Interviewer: The target is a type II toxin-antitoxin system PemK/MazF family toxin from Lactobacillaceae.

Target sequence: MNKIELKKCKLDTWNENKKLEATRALNNAHTLDKRHFRAGSIFWADLGENVGYEINKNRPVLILSGEHFNRGTATVAPLTGSGRLDCPEKITKTQFIVHKNDIQQLSLDYADKIRDASLVKVEQVRTISAARIGGKIGYISTDQFEKIKLRVRTLFNLKIN

Starting minibinder: MSSREFADLINAYYDTEPDTPEEKLAELERIMEKLSKSDDPESRRQRKVVAAMMKRVREEMAQ

In silico complex, binder last:
């Protein structure tokens, strides 16, 4: 199977999951609206199958948006491998490296699924439905979250004033 | 150097704002000096990372 046909098959397979998630969101809107997503928390999430360079797959995401605004959705940045910095030319000014050992209250359900180091890609920020957001993995320190907010400022050309 | 130490240096490099290209290169040179104290395969890989970062800063200066 060539690369294009494989991608089409992956999209078709994921589209069935997307239908299930979308149906659950319609059926469970009140429950999803009650979920709480605190800024600085890390959750498992289904980003699905992508187009181009969008980040896909089931993976950890960092909640960037303040809890007050997280009703049925959250604005997140994905965490990606390679935690060993195997692609060194890819580390940029909108990114932050999170160590597994610095994740507070790390969930035992996810401990074996989290790499020693993960790259938070702030430039891949997106808003997703709570229906895509699975279990809580843990959270980062206030100090680390403040530094990630600097990357958000950099991404959007915001000034300190 | 260990993966953690290196990651902390990279995070710290990007914590600073605003930076001139000259300040960016000076900081990257300091990191490169620390990496030059060892010649194991991981330190060589880390030096390649920092060299690529320096190249990007120099390209920014040319624009």
């Amino acid at each position: 199977m060539n690369k294009i046909e494989l991608k089409k098959c992956k999209l078709d397979t994921w589209n069935e999951n997307k239908k299930l998630e979308a149906t659950r969101a319609l059926n469970n809107a009140h429950t999803l609206d009650k979920r709480h997503f605190r800024a600085g928390s890390i959750f498992w999430a289904d980003l699905g199958e992508n187009v181009g360079y969008e980040i896909n797959k089931n993976r950890p995401v960092l909640i960037l948006s303040g809890e007050h605004f997280n009703r049925g959705t959250a604005t997140v940045a994905p965490l990606t491998g390679s935690g060993r910095l195997d692609c060194p030319e890819k580390i940029t000014k909108t990114q932050f490296i999170v160590h597994k050992n610095d994740i507070q209250q790390l969930s035992l359900d996810y401990a074996d699924k989290i790499r020693d180091a993960s790259l938070v890609k702030v430039e891949q920020v997106r808003t997703i439905s709570a229906a895509r957001i699975g279990g809580k993995i843990g959270y980062i320190s206030t100090d680390q979250f403040e530094k990630i907010k600097l990357r958000v400022r950099t991404l959007f050309n915001l000034k300190i004033n | 150097m260990s993966s953690r130490e290196f990651a902390d240096l990279i995070n710290a490099y990007y914590d600073t704002e605003p930076d001139t290209p000259e300040e960016k290169l000076a900081e990257l040179e300091r990191i490169m000096e620390k990496l030059s104290k060892s010649d194991d395969p991981e330190s060589r890989r880390q030096r390649k990372v920092v060299a690529a970062m320096m190249k990007r800063v120099r390209e920014e200066m040319a624009q």

Designer: All the structures and binding effects here are predicted, not measured.

Interviewer: What happens with R4K, in the binder's first helix?

Designer: R4 rests against target H99 and forms a salt bridge with target D102. The predicted effect is positive, and this mutant becomes the working design. Lysine keeps both contacts, while binder S3 gains a hydrogen bond to H99. Its smaller charged tip may let the helix settle better.

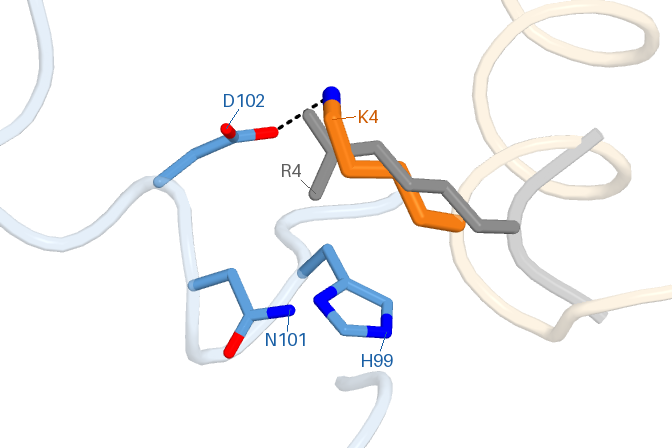
R4K, with the old side chain gray, the new one orange, and target H99, N101 and D102 blue. Dashes in these pictures mark polar contacts in a single prediction; the text counts only contacts that most of the models share.

Interviewer: And K4N, replacing that lysine beside target H99 and D102?

Designer: Computed binding goes down sharply, so lysine stays. The mutant cannot be placed reliably on the target. Asparagine is short and neutral, which makes loss of the salt bridge a plausible cause.

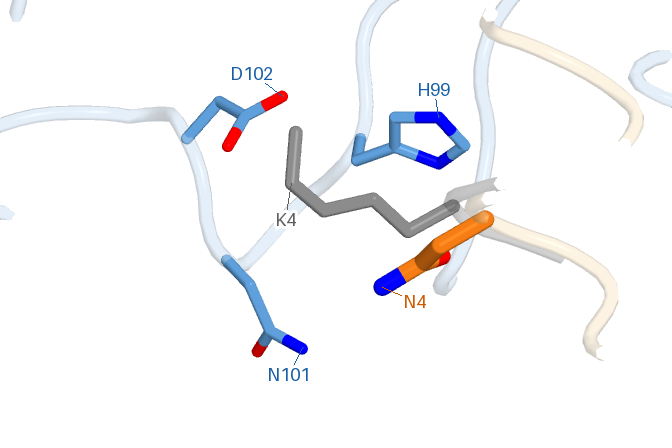
K4N beside target H99, N101 and D102.

Interviewer: What about P41Q with E42R, in the third helix?

Designer: Neither original residue has a lasting contact with the target. The mutant is a better predicted binder, and both changes are kept. Q41 remains free, but R42 forms a salt bridge with target D86, and binder F6 and I10 meet target C87 and I91, respectively. Reversing the charge near an aspartate probably helps, though removing proline could also matter.

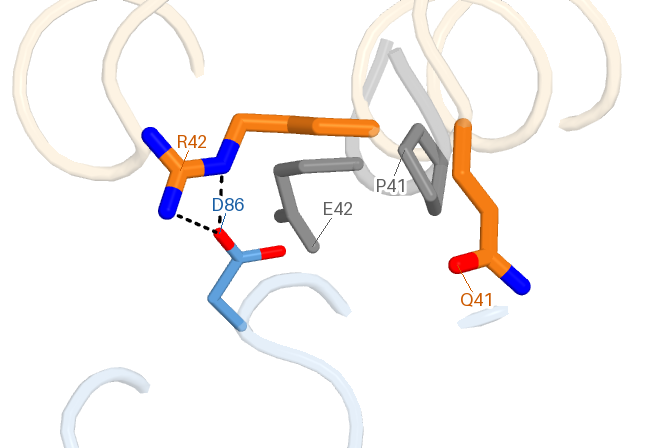
P41Q and E42R with target D86.

Interviewer: How does K4N fare together with R56D?

Designer: K4 touches target H99 and pairs with D102; R56, in the third helix, hydrogen-bonds to the backbone of target I91, near the positive K90. Computed binding is about level, and neither change is kept. N4 hydrogen-bonds to H99, D56 grazes K90, and binder R45 gains hydrogen bonds to the backbone of target R84 and C87. These bonds, or relief of repulsion from K90, may offset the lost lysine.

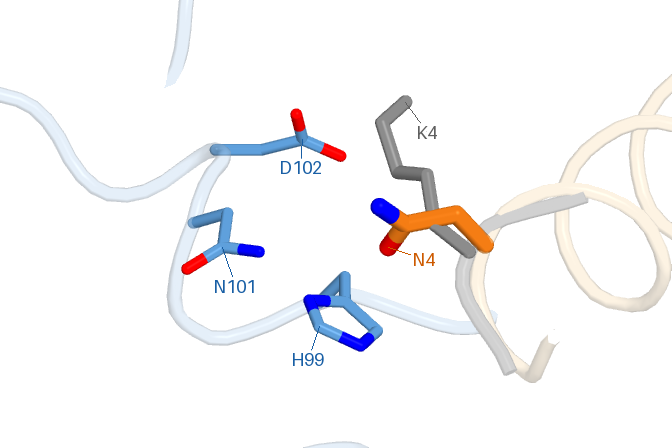
K4N, from the double mutant, near target H99, N101 and D102.

Interviewer: What do A7G and R42K do?

Designer: A7, in the first helix, lies against target I97, and R42 pairs with target D86. Together they are expected to reduce affinity, so both are dropped. G7 only skims the target, K42 has no stable partner, and binder S3 and F6 lose contacts too. Glycine may loosen the helix, but its effect cannot be separated from the lost salt bridge.

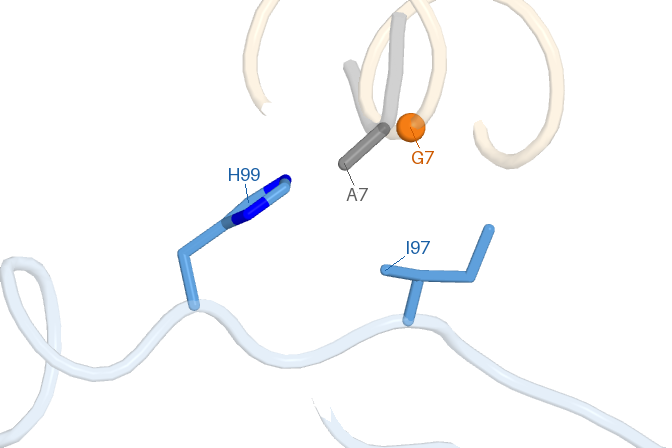
A7G beside target I97 and H99.

Interviewer: And R45M alone?

Designer: R45, in the third helix, also forms a salt bridge with target D86. This mutant is less likely to bind, by the model, and is set aside. Methionine lies against D86 without complementing its charge, and binder F6 loses target C87. Trading an ion pair for that mismatch may be the cost.

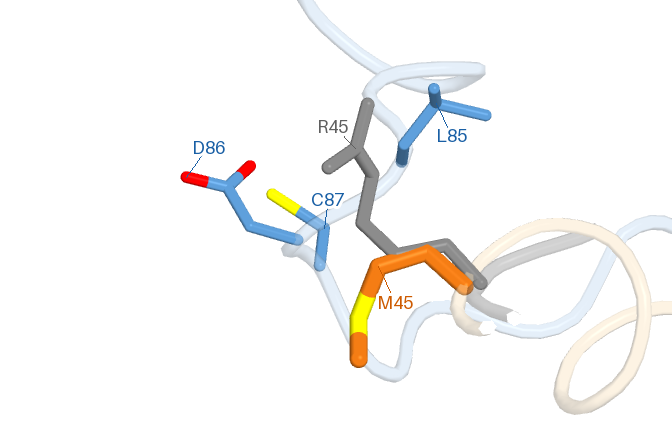
R45M with target L85, D86 and C87.

Interviewer: What if that same partner of target D86 becomes valine, R45V?

Designer: Computed binding goes up, giving a new working design. V45 nestles against target C87, while binder Q41 and R42 engage target L85, with R42 exchanging its salt bridge for a backbone hydrogen bond. So a charge at 45 is dispensable; a compact nonpolar group seems to let this target loop fit differently.

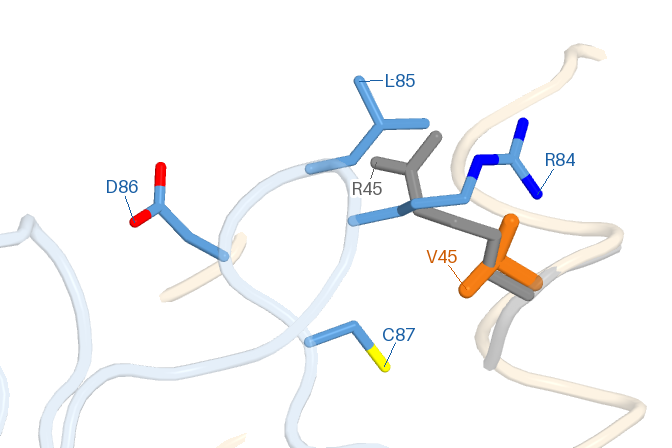
R45V with target R84, L85, D86 and C87.

Interviewer: Back in the first helix, what about I10Y with N11I?

Designer: I10 touches target I91 and I97. N11 lies against target F96 and I97, hydrogen-bonds to the I97 backbone, and bonds through its own backbone to target R151. The predicted effect is strongly negative, and the mutant is discarded. No dependable bound arrangement emerges. Isoleucine cannot make asparagine's side-chain hydrogen bonds, and tyrosine may crowd the site; either could be responsible.

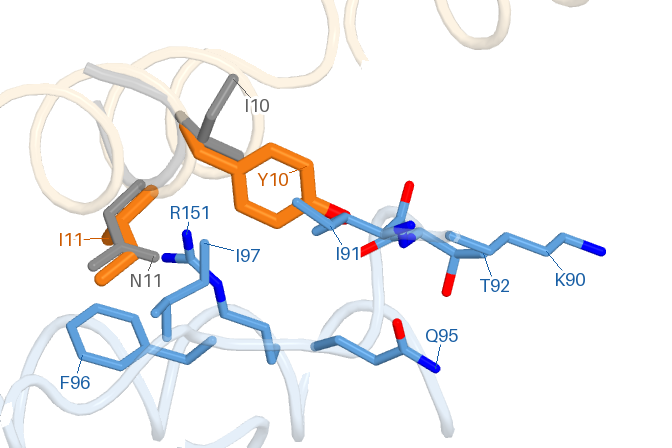
I10Y and N11I overlaid on the earlier design's pose, with target residues including I91, F96, I97 and R151.

Interviewer: And I10A with A52D?

Designer: I10 sits against target I91 and I97, while A52, in the third helix, has no regular partner. This pair is expected to enhance affinity and joins the working design. A10 keeps the I91 contact, D52 brushes target K90, and binder V49 and M53 now meet K90 and I91, respectively. A smaller residue at 10 might let the third helix approach, or the acid might favor the nearby lysine.

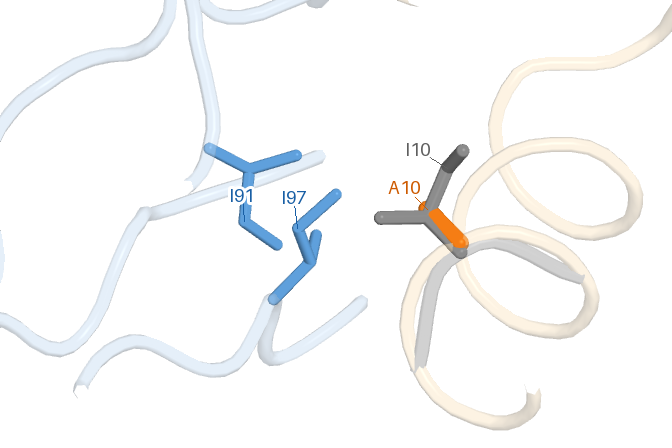
I10A beside target I91 and I97.

Interviewer: What does K4S do?

Designer: K4 now touches target H99 and D102, with a backbone hydrogen bond to the first and a salt bridge to the second. The mutant is a far poorer predicted binder, so lysine remains. Serine only rests against H99, and binder F6 and V45 both lose target C87. The lysine may help position the binder well beyond its own site.

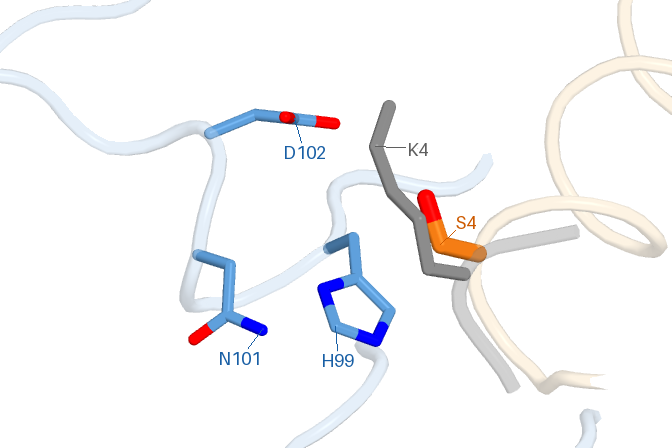
K4S near target H99, N101 and D102.

Interviewer: How about R42Q with R56F?

Designer: R42 leans on target L85, while R56 lightly touches target K90 and T92 here. Computed binding goes down, and both arginines stay. Q42 hardly reaches L85, F56 finds no lasting contact, and binder V49 loses K90. A looser fit along this loop is a likely reason, though neither change is isolated.

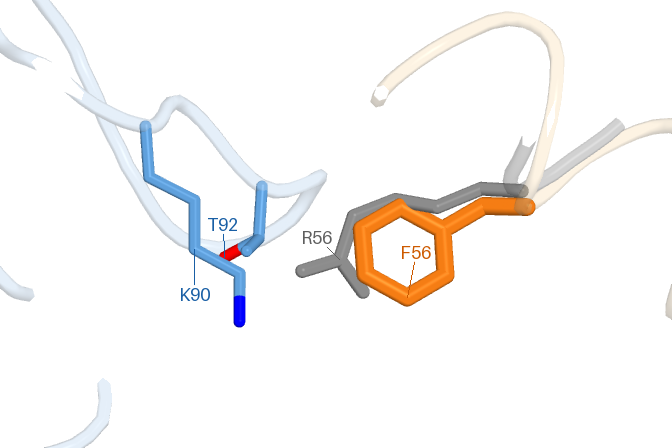
R56F with target K90 and T92.

Interviewer: What happens with Y14Q and Q46M?

Designer: Y14, in the first helix, lies across target I91, T92 and K93 and hydrogen-bonds to the I91 backbone. Q46, in the third, just grazes target C87. By the model, this mutant is much less likely to bind, and it is dropped. Its placement is too uncertain to read contacts from. Losing the broad aromatic ring is the likelier cause, but Q46M may contribute.

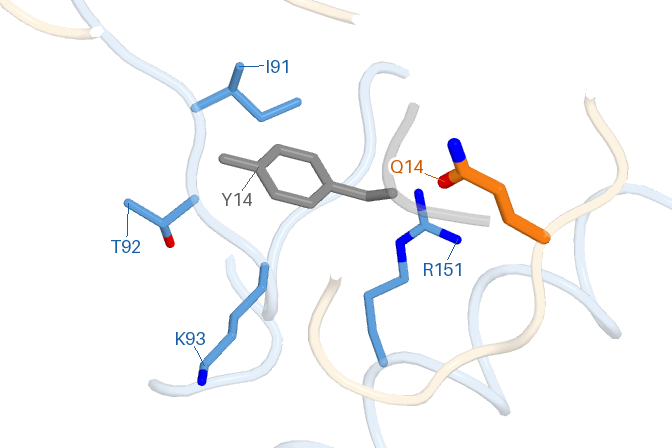
Y14Q overlaid on the earlier design's pose, with target I91, T92, K93 and R151.

Interviewer: And V45M, at the valine touching target C87?

Designer: The predicted effect is roughly neutral, so valine stays. Methionine reaches target R84, L85 and C87, and binder Q41 hydrogen-bonds to R84, but binder F6 loses C87. Gains and losses may cancel. Methionine faced target D86 in the earlier mutant, so its value seems to depend on the surrounding design.

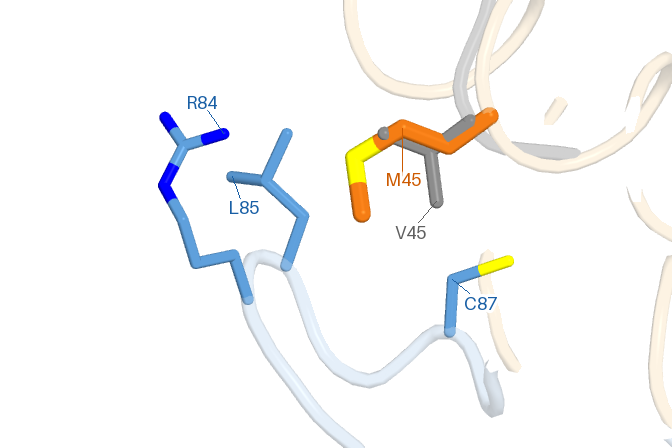
V45M beside target R84, L85 and C87.

Interviewer: What about T16A with P18L?

Designer: T16 ends the first helix and P18 lies in the following loop, neither in sustained contact with the target. The mutant is a better predicted binder and becomes the working design. The new residues stay clear of the target too, and binder A10 and V49 lose their contacts with target I91 and K90. The contacts do not explain this gain.

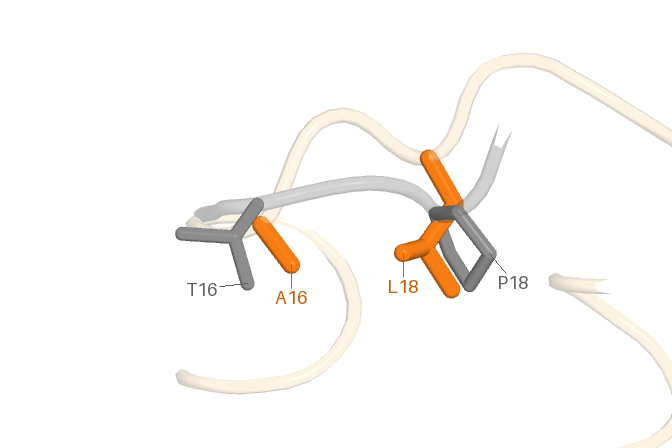
T16A and P18L, with no target residue near enough to be shown.

Interviewer: How do K4L and R42N fare?

Designer: K4 holds target H99 and D102, and R42 touches target L85 and hydrogen-bonds to its backbone. The pair is expected to reduce affinity greatly and is not kept. Leucine still touches H99 but loses the hydrogen bond and salt bridge, while N42 only skims target L85 and D86. Weakening two separate sites probably accounts for the drop.

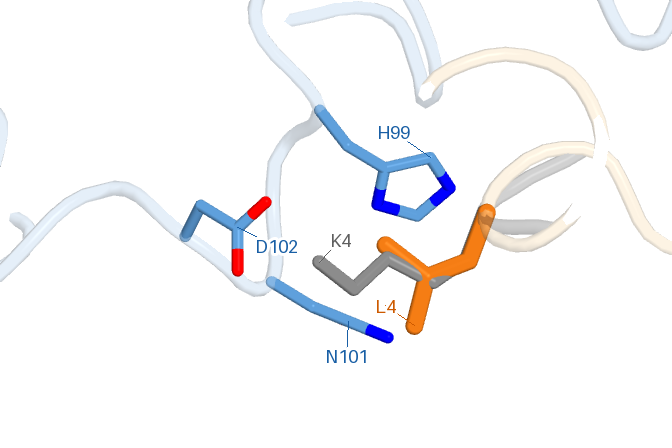
K4L with target H99, N101 and D102.

Interviewer: And E17D with R56L?

Designer: E17, in the binder's loop, forms a salt bridge with target R153. R56 lies against target K90 and bonds to the I91 backbone. Computed binding hardly moves, and the working design stands. D17 loses the bridge, and L56 merely brushes target I91 and T92. Both original interactions may be worth little, or removing repulsion from K90 may compensate.

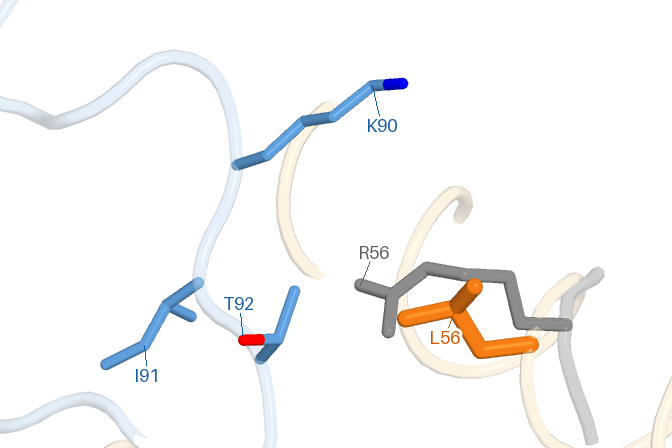
R56L near target K90, I91 and T92.

Interviewer: What does R56M do alone, at that arginine beside target K90 and I91?

Designer: The mutant is about as likely to bind, by the model, so arginine stays. Methionine gives up the hydrogen bond and settles against target T92. Arginine's bond may be roughly balanced by the cost of sitting near another positive charge.

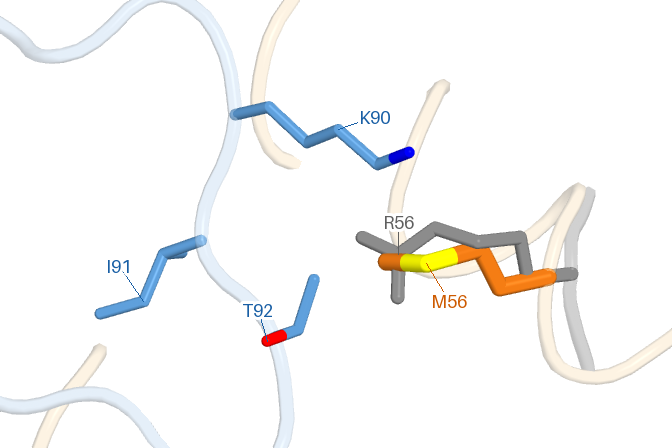
R56M near target K90, I91 and T92.

Interviewer: And M53K with R56K?

Designer: M53, in the third helix, lightly touches target I91, and R56 contacts target K90 and I91. Computed binding goes down steeply, and neither change is kept. K53 still grazes I91, while K56 has no stable contact. Since other mutants tolerate losing R56, a charge at 53 beside nonpolar I91 is suspect, although lysine at 56 could also retain the repulsion without the bond.

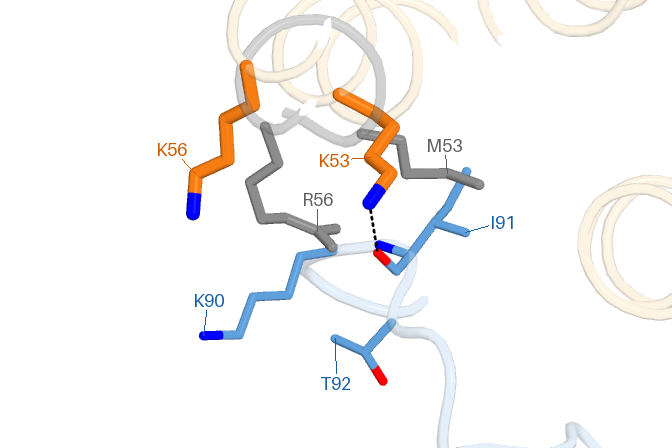
M53K and R56K with target K90, I91 and T92.

Interviewer: Which design comes out best overall?

Designer: The one carrying R4K, I10A, T16A, P18L, P41Q, E42R, R45V and A52D. It is a far better predicted binder than the start, with a confidently modelled interface.

Final sequence: MSSKEFADLANAYYDAELDTPEEKLAELERIMEKLSKSDDQRSRVQRKVVADMMKRVREEMAQ

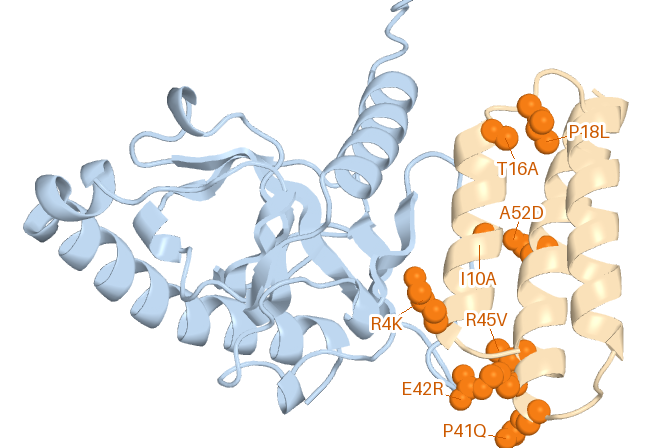
The final complex, with the target pale blue, the binder pale orange, and side chains that differ from the start as orange spheres.

Interviewer: So what does this target want from a binder?

Designer: On the binder's first helix, the predictions favor lysine at 4, against target H99 and D102. They favor keeping alanine at 7 against target I97, asparagine at 11 bonded to that residue's backbone, and tyrosine at 14 across target I91 to K93, though evidence for those three comes from paired changes. Binder D15 pairs with target R151 but is never varied, and alanine suffices at 10.

On the third helix, they favor arginine at 42 by target L85 and a nonpolar side chain at 45 that reaches target C87, with binder V49 beside target E89 and I91. Position 56 is more forgiving, accepting methionine with little predicted effect.

They generally disfavor a neutral residue at 4, tolerated only as asparagine alongside R56D. With the same caution about paired changes, they also argue against glycine at 7, a bulky 10 with a nonpolar 11, losing the ring at 14, shortening the arginine at 42, and lysines at both 53 and 56.